We started with a nanobody that sat against its target, a DUF3846 domain-containing protein from Cytophagales, mainly through CDR2 and the neighboring framework. All the structures and binding effects here came from computation, not experiment.

Here was the target: MRLIKIDPNTQTIEYVESTGKLNSLRELIECRMIDVCARQDNGDSLTVDDEALFLEPQPFAFRFGNYGQPVHGIALLTGTDEEGRTAEPTMTLEEAQQCVEWMGNVYTSPSFTVVPLYDRVLMPGIYPN

And here was the starting binder: ELQLVESGGGLVQAGGSLTVSCAASGFPISKYTIGWSRQAPGKERELVAYIGLRGNNVYEDTVKGRFTISRDNAKNTLYLQMNSLKPEDTAMYYCARGDPGSEGLDYWGQGTQVTVSG

In silico complex, binder last:
């Protein structure tokens, strides 16, 4: 299937071929584990490096449409079929380019992740004292 | 010493259900990316499902809606509930831990076999 790869290090947006399997997605993103974010009303979303915020240094970032935080590292724009499986994106390459704003070398706090030192989920207004 | 011990495999009819377990020792499973891979004879090992560092569950498309990954942090145990099993789900199932900057770890007991007859 044909996906759209967004690479903030080279500032490129291009079509790439994938099987849609987890291993193919990980290889294209150059990561160990993936996550899905920036879900759009048309069923498209970004598949990203789940661990990008914990890398030292963090990879370069971009903003995507109205998604409220920077995306770090290589991302794949992926679609969703009627069964919730990975599919080709609905967006065209041109539409994806219009959604992307390159941010370069910025830092994003991993404030919503479990912090190993405290062994708790830290989120605003939900943690105990 | 770090250990991952898979269990609960067996022979099941197509359309059936089975739960496999992974007992972890030497580390708390709550602090790591942890999940399941499988390998059928003559095929490459593939990721099946995992729980990421943010507590999110990720599934291979071929198992979505049929398999459920979960963990019990008090028992330090990872589970894979497999429903609507198909002959193509026949494989050795391995528990895996992901570390930042390194590969997953070896499995004690060499995985657990799931065989779906159909």

Residues were numbered sequentially along each chain, not by an antibody scheme. In CDR2, the binder's Tyr50 and Val58 covered a hydrophobic patch formed by target Leu22, Met33 and Ile34, while its Arg54 made salt bridges with target Asp35 and Asp50. The CDR3 backbone hydrogen-bonded to target Arg32. This was our first baseline, the design a variant had to beat.

The first design changed binder Lys31, in CDR1, to Ile. Of the two, the baseline was the better predicted binder by far. The lysine had only grazed target Pro116, and the variant could not be placed reliably. So light a contact did not explain so large a loss.

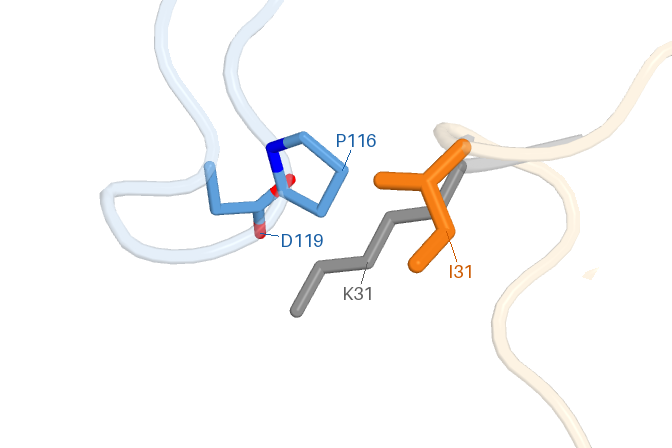
Lys31 to Ile is overlaid on the earlier pose, with the old side chain gray, the new one orange, and target Pro116 and Asp119 blue. Here and below, any dashes link polar atoms that lie close in one sampled model; the text counts only contacts that most of the models share.

Computationally, the design carrying Asp99 to Val, in CDR3, bound less well than the baseline. Asp99 had hydrogen-bonded to target Arg32 through its backbone, which valine could also do in principle. With no dependable pose for the variant, we could only suspect that a beta-branched side chain disturbed the loop.

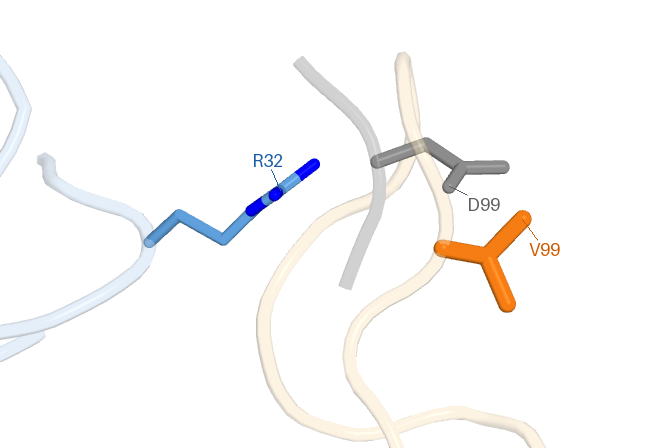
Asp99 to Val is shown beside target Arg32.

Predicted affinity following Tyr50 to Asp in CDR2, together with Gly98 to Asp in CDR3, turned out much lower. Tyr50 had rested on target Met33 and hydrogen-bonded to the backbone of target Ile34, while Gly98 had just brushed target Arg32. No trustworthy pose emerged. A charge on the hydrophobic patch was a plausible cause, but the two mutations could not be separated.

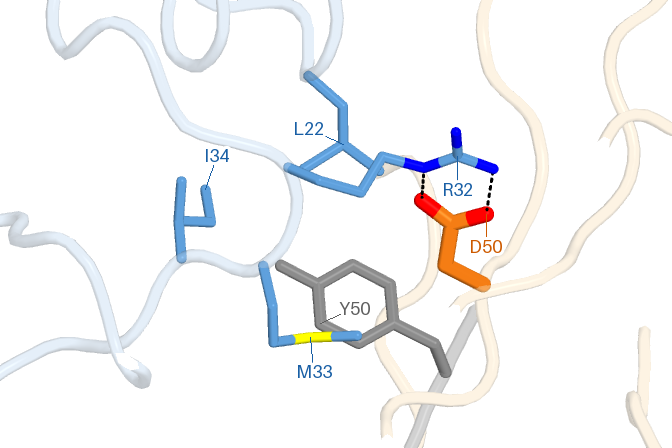
Tyr50 to Asp is shown with target Leu22, Arg32, Met33 and Ile34.

The CDR2 mutation Val58 to Ile was predicted to strengthen binding. Like the valine, the isoleucine lay against target Leu22 and Ile34, so its extra carbon probably filled the same greasy space more snugly. This design became the baseline.

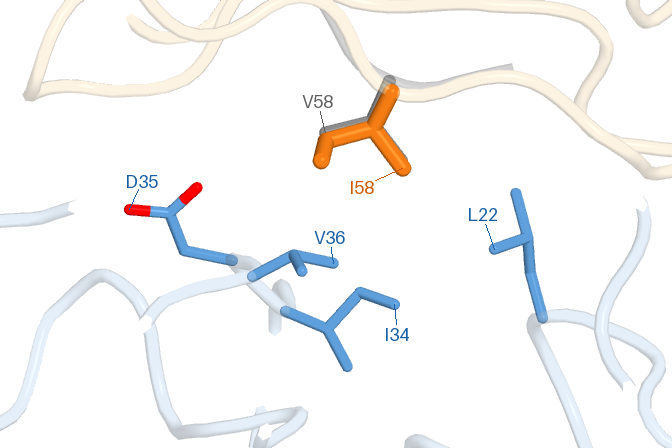
Val58 to Ile is shown with target Leu22, Ile34, Asp35 and Val36.

Between that baseline and a design changing Tyr50 to Ile, the prediction strongly favored the baseline. The variant had no clear placement. Isoleucine was still hydrophobic, but it offered neither the ring that had covered target Met33 nor the hydroxyl for the backbone of target Ile34. Greasiness alone was apparently not enough.

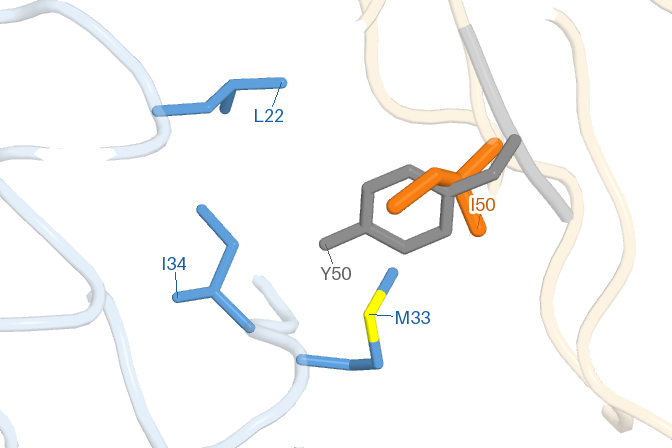
Tyr50 to Ile is overlaid on the earlier pose, near target Leu22, Met33 and Ile34.

In the model, the design carrying Gly101 to Tyr, in CDR3, bound comparably to the baseline. The glycine had scarcely reached target Arg32, whereas the tyrosine leaned on target Leu122. That new contact brought no evident benefit, and the mutation was not kept.

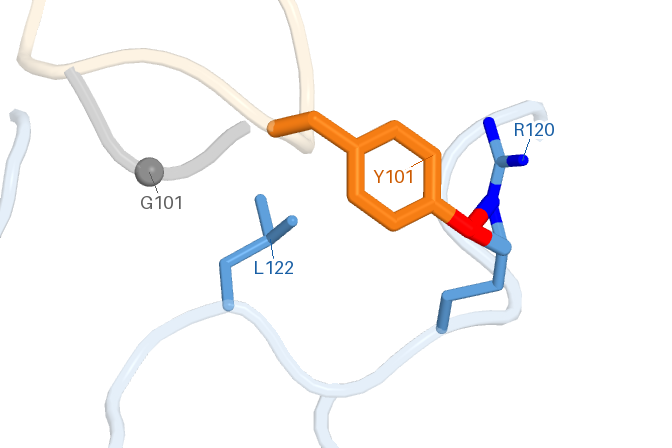
Gly101 to Tyr is shown with target Arg120 and Leu122.

With Asn56 to Glu in CDR2 and Gly104 to Ala in CDR3, computed affinity came out lower. Position 56 traded its hydrogen bond and packing with target Asp35 for a salt bridge with target Arg39. Position 104 remained marginal, and binder Thr33 gained a hydrogen bond to target Asp50. An acid so near Asp35 may have cost more than those gains repaid, though the alanine could also have contributed.

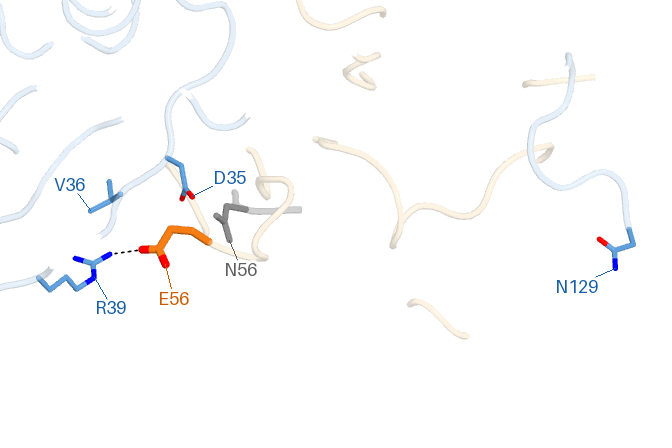
Asn56 to Glu is shown with target Asp35, Val36 and Arg39.

Two CDR2 mutations, Tyr50 to Met and Arg54 to Lys, were together predicted to weaken binding greatly. The variant found no convincing pose. Methionine could not replace the tyrosine's hydrogen bond to target Ile34, and lysine, though still positive, might have paired less well than arginine with target Asp35. Either could have been responsible.

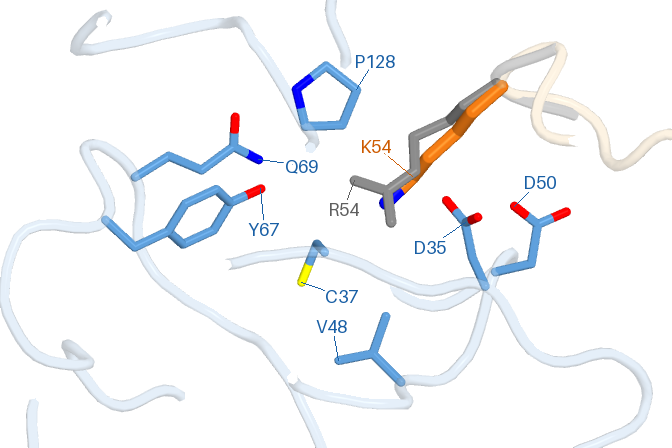
Arg54 to Lys is overlaid on the earlier pose, among target residues including Asp35, Cys37 and Asp50.

Of the baseline and a design with both Gly98 to Tyr and Asp99 to Tyr, the better predicted binder was the variant. Where the glycine had hardly touched target Arg32, Tyr98 now pressed on target Met33. Tyr99 kept the backbone hydrogen bond to Arg32 and added contact with target Val115.

The pose also shifted. Binder Thr33 left Met33 to hydrogen-bond with target Asp50, binder Leu47 reached Met33, and binder Asn56 bonded to the backbone of target Val36. Meanwhile, binder Ile58 and Glu60 lost their packing against target Leu22 and Lys21, respectively. The rings probably helped by burying more nonpolar surface, though neither could be credited alone. Both entered the baseline.

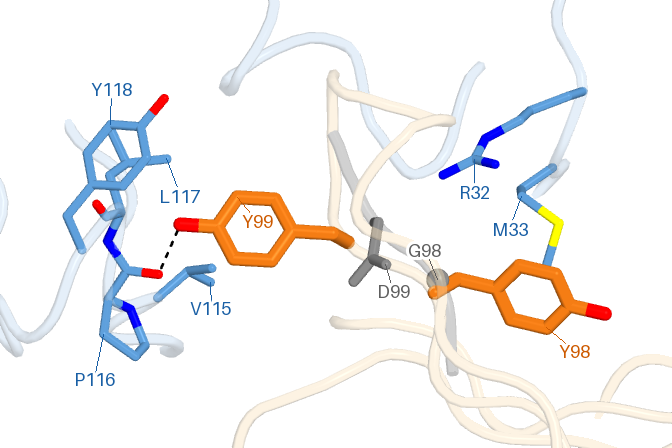
Gly98 to Tyr and Asp99 to Tyr are shown near target Arg32, Met33 and Val115, with the old binder overlaid on the new pose.

On this background, the design carrying Lys31 to Ile was computed to bind far less well than the baseline. The lysine had skimmed target Thr113 and Val114, and again the variant's placement was uncertain. The contacts offered little explanation, but perhaps this edge position suited a flexible, polar side chain.

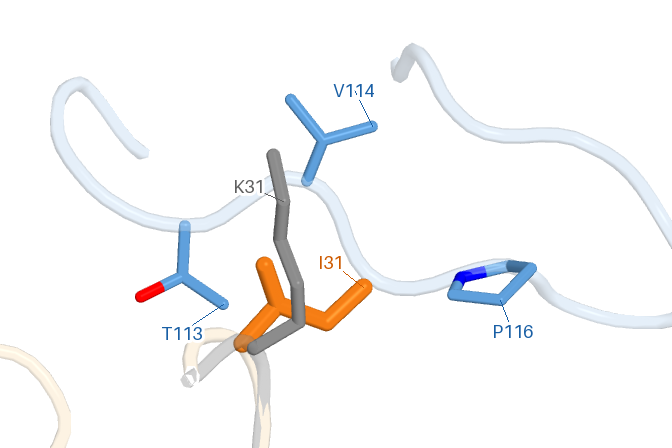
Lys31 to Ile is overlaid on the earlier pose, near target Thr113, Val114 and Pro116.

Expected affinity after Gly52 to Ser, in CDR2, turned out higher. The glycine had made only glancing contact with target Asp50, while the serine nestled against target Asp35 and hydrogen-bonded to it. Binder Tyr50 also gained packing against target Ile34, although binder Tyr99 lost target Val115. A small hydroxyl donor seemed well suited to this acidic spot, and Ser52 joined the baseline.

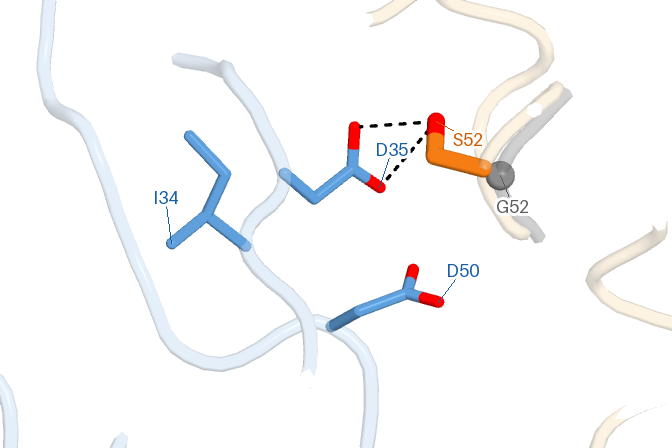
Gly52 to Ser is shown with target Ile34, Asp35 and Asp50.

The CDR1 mutation Tyr32 to Ser was predicted to weaken binding. Neither residue held a consistent contact with the target, so the interface gave no direct reason. The ring may have helped support the binder's own loops.

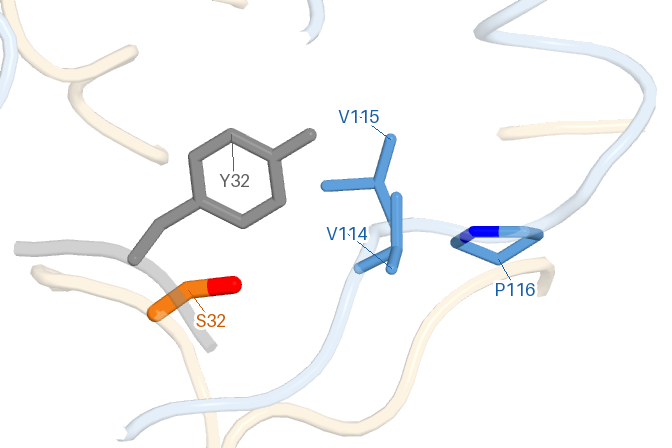
Tyr32 to Ser is shown with target Val114, Val115 and Pro116.

Against a design combining Tyr32 to Thr with Tyr50 to Phe, the baseline was much the better predicted binder. Position 32 still made no lasting contact. Phe50 kept the packing against target Met33 and Ile34 but lost the hydrogen bond. Binder Arg54 also lost its backbone bond to target Asp35 and its contact with target Cys37, and binder Asp61 left target Lys21. The missing hydroxyl was a natural suspect, but replacing Tyr32 had already proved costly by itself.

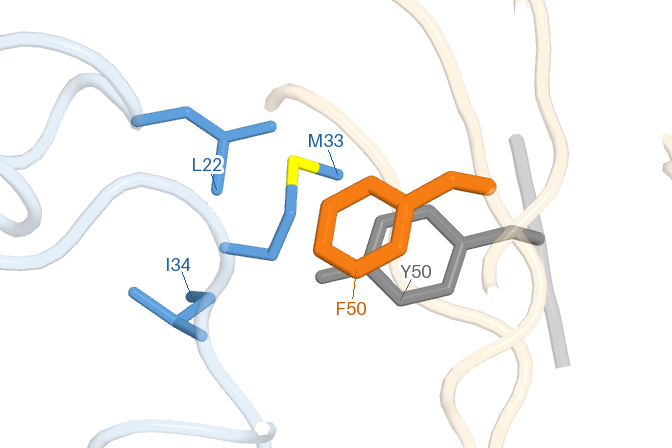
Tyr50 to Phe is shown with target Leu22, Met33 and Ile34.

Computationally, the design carrying Tyr98 to Ile bound far less favorably than the baseline. Isoleucine still touched target Met33, but the pose moved. Binder Leu47, Tyr50 and Glu103 lost their packing against target Leu22, Ile34 and Arg32, respectively, while binder Glu60 gained contact with Leu22 and a salt bridge to target Arg26. The broad ring apparently seated the binder in a way that a shorter, branched side chain could not.

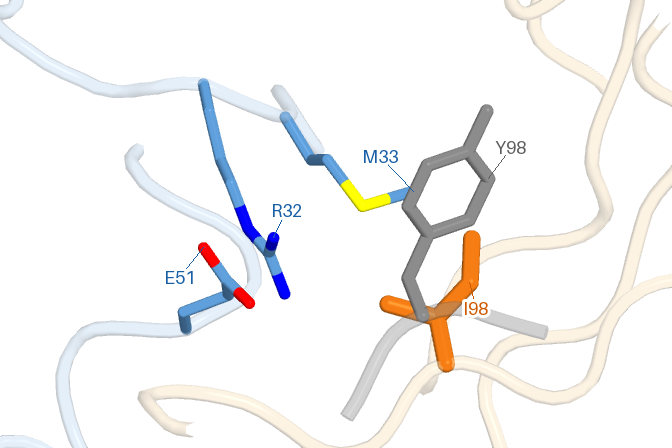
Tyr98 to Ile is shown with target Arg32, Met33 and Glu51.

Modelled affinity following Tyr50 to Ile, now on the current baseline, was much lower. Ile50 retained target Met33 but lost both the packing and the hydrogen bond with target Ile34. The binder shifted, gaining contacts through its Thr33 and Glu60 while its Arg54 and Asp61 lost the same ones as in the Phe50 design. This suggested that Tyr50 helped position its neighbors too.

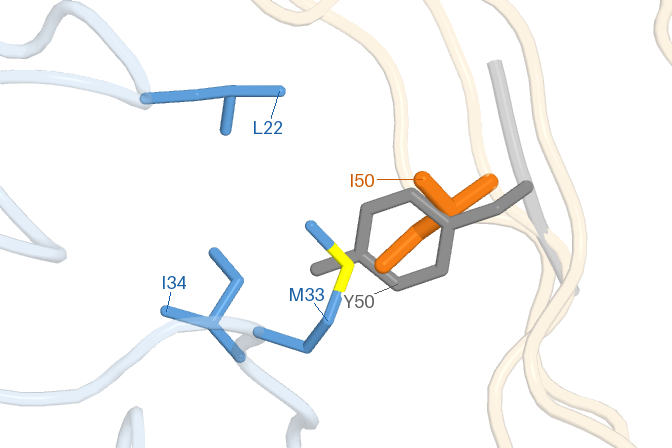
Tyr50 to Ile is shown with target Leu22, Met33 and Ile34.

Together, Tyr50 to Ala and Tyr99 to Arg in the binder were predicted to weaken binding severely. No reliable pose remained. Alanine removed the ring and hydroxyl that had engaged target Met33 and Ile34, and arginine put a positive charge on a residue whose backbone had bonded to target Arg32. Either or both could have hurt.

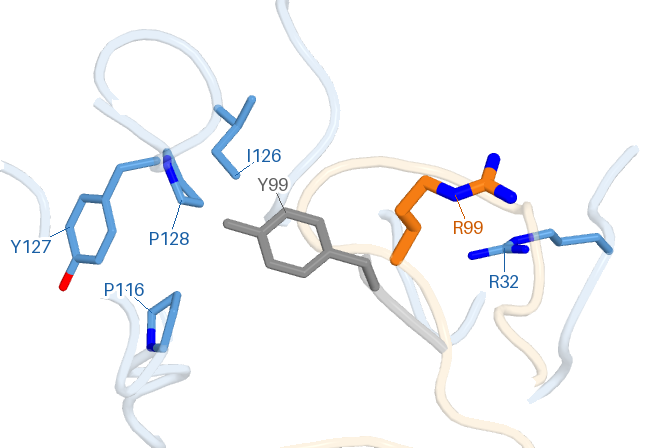
Tyr99 to Arg is overlaid on the earlier pose, among target residues including Arg32, Pro116 and Tyr127.

Of the baseline and a design changing Tyr50 to Lys, the baseline was the better predicted binder by a wide margin. The variant could not be positioned with any certainty. Lysine could donate a hydrogen bond, but a flexible, charged chain was probably a poor substitute for a ring over target Met33 and Ile34.

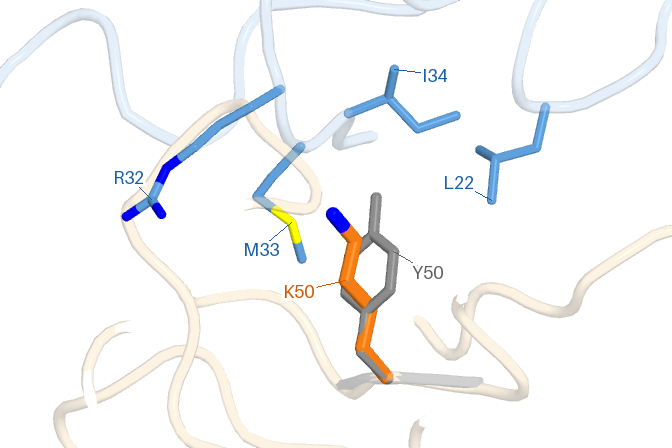
Tyr50 to Lys is overlaid on the earlier pose, near target Leu22, Arg32, Met33 and Ile34.

The best design therefore carried Gly52 to Ser, Val58 to Ile, Gly98 to Tyr and Asp99 to Tyr. It was predicted to bind far better than the starting nanobody, and its interface was modelled with confidence.

Here was its sequence: ELQLVESGGGLVQAGGSLTVSCAASGFPISKYTIGWSRQAPGKERELVAYISLRGNNIYEDTVKGRFTISRDNAKNTLYLQMNSLKPEDTAMYYCARYYPGSEGLDYWGQGTQVTVSG

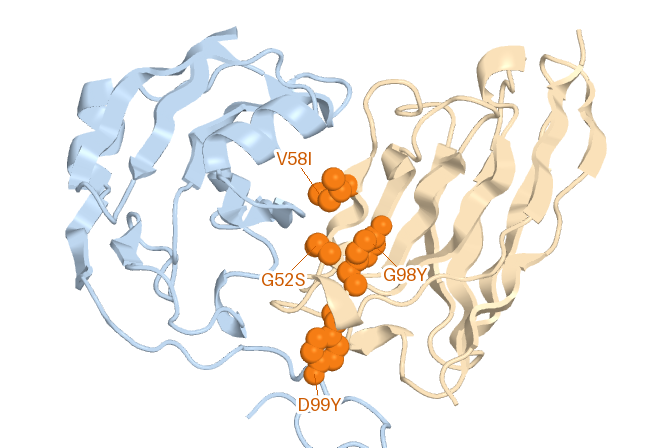
The whole final complex is shown with the target pale blue, the binder pale orange, and the mutated side chains as orange spheres.

So what did this target want? Over its hydrophobic patch, the predictions favored tyrosine at binder position 50, with a ring for target Met33 and Ile34 and a hydroxyl for the Ile34 backbone. Nearby, they favored isoleucine at binder position 58 and the tyrosine pair at 98 and 99. Facing target Asp35 and Asp50, they favored hydrogen-bond donors and positive charge, supplied by binder Ser52, Arg54 and Asn56, although the latter two were never changed alone. Target Arg32 was met by the backbone of binder Tyr99 and a salt bridge from binder Asp106.

In the binder, the predictions argued against replacing Tyr50, swapping Tyr98 for a branched aliphatic residue and, less certainly, putting an acid at position 56. They also favored keeping Lys31 and Tyr32, a reminder that a residue with little target contact was not necessarily free to change.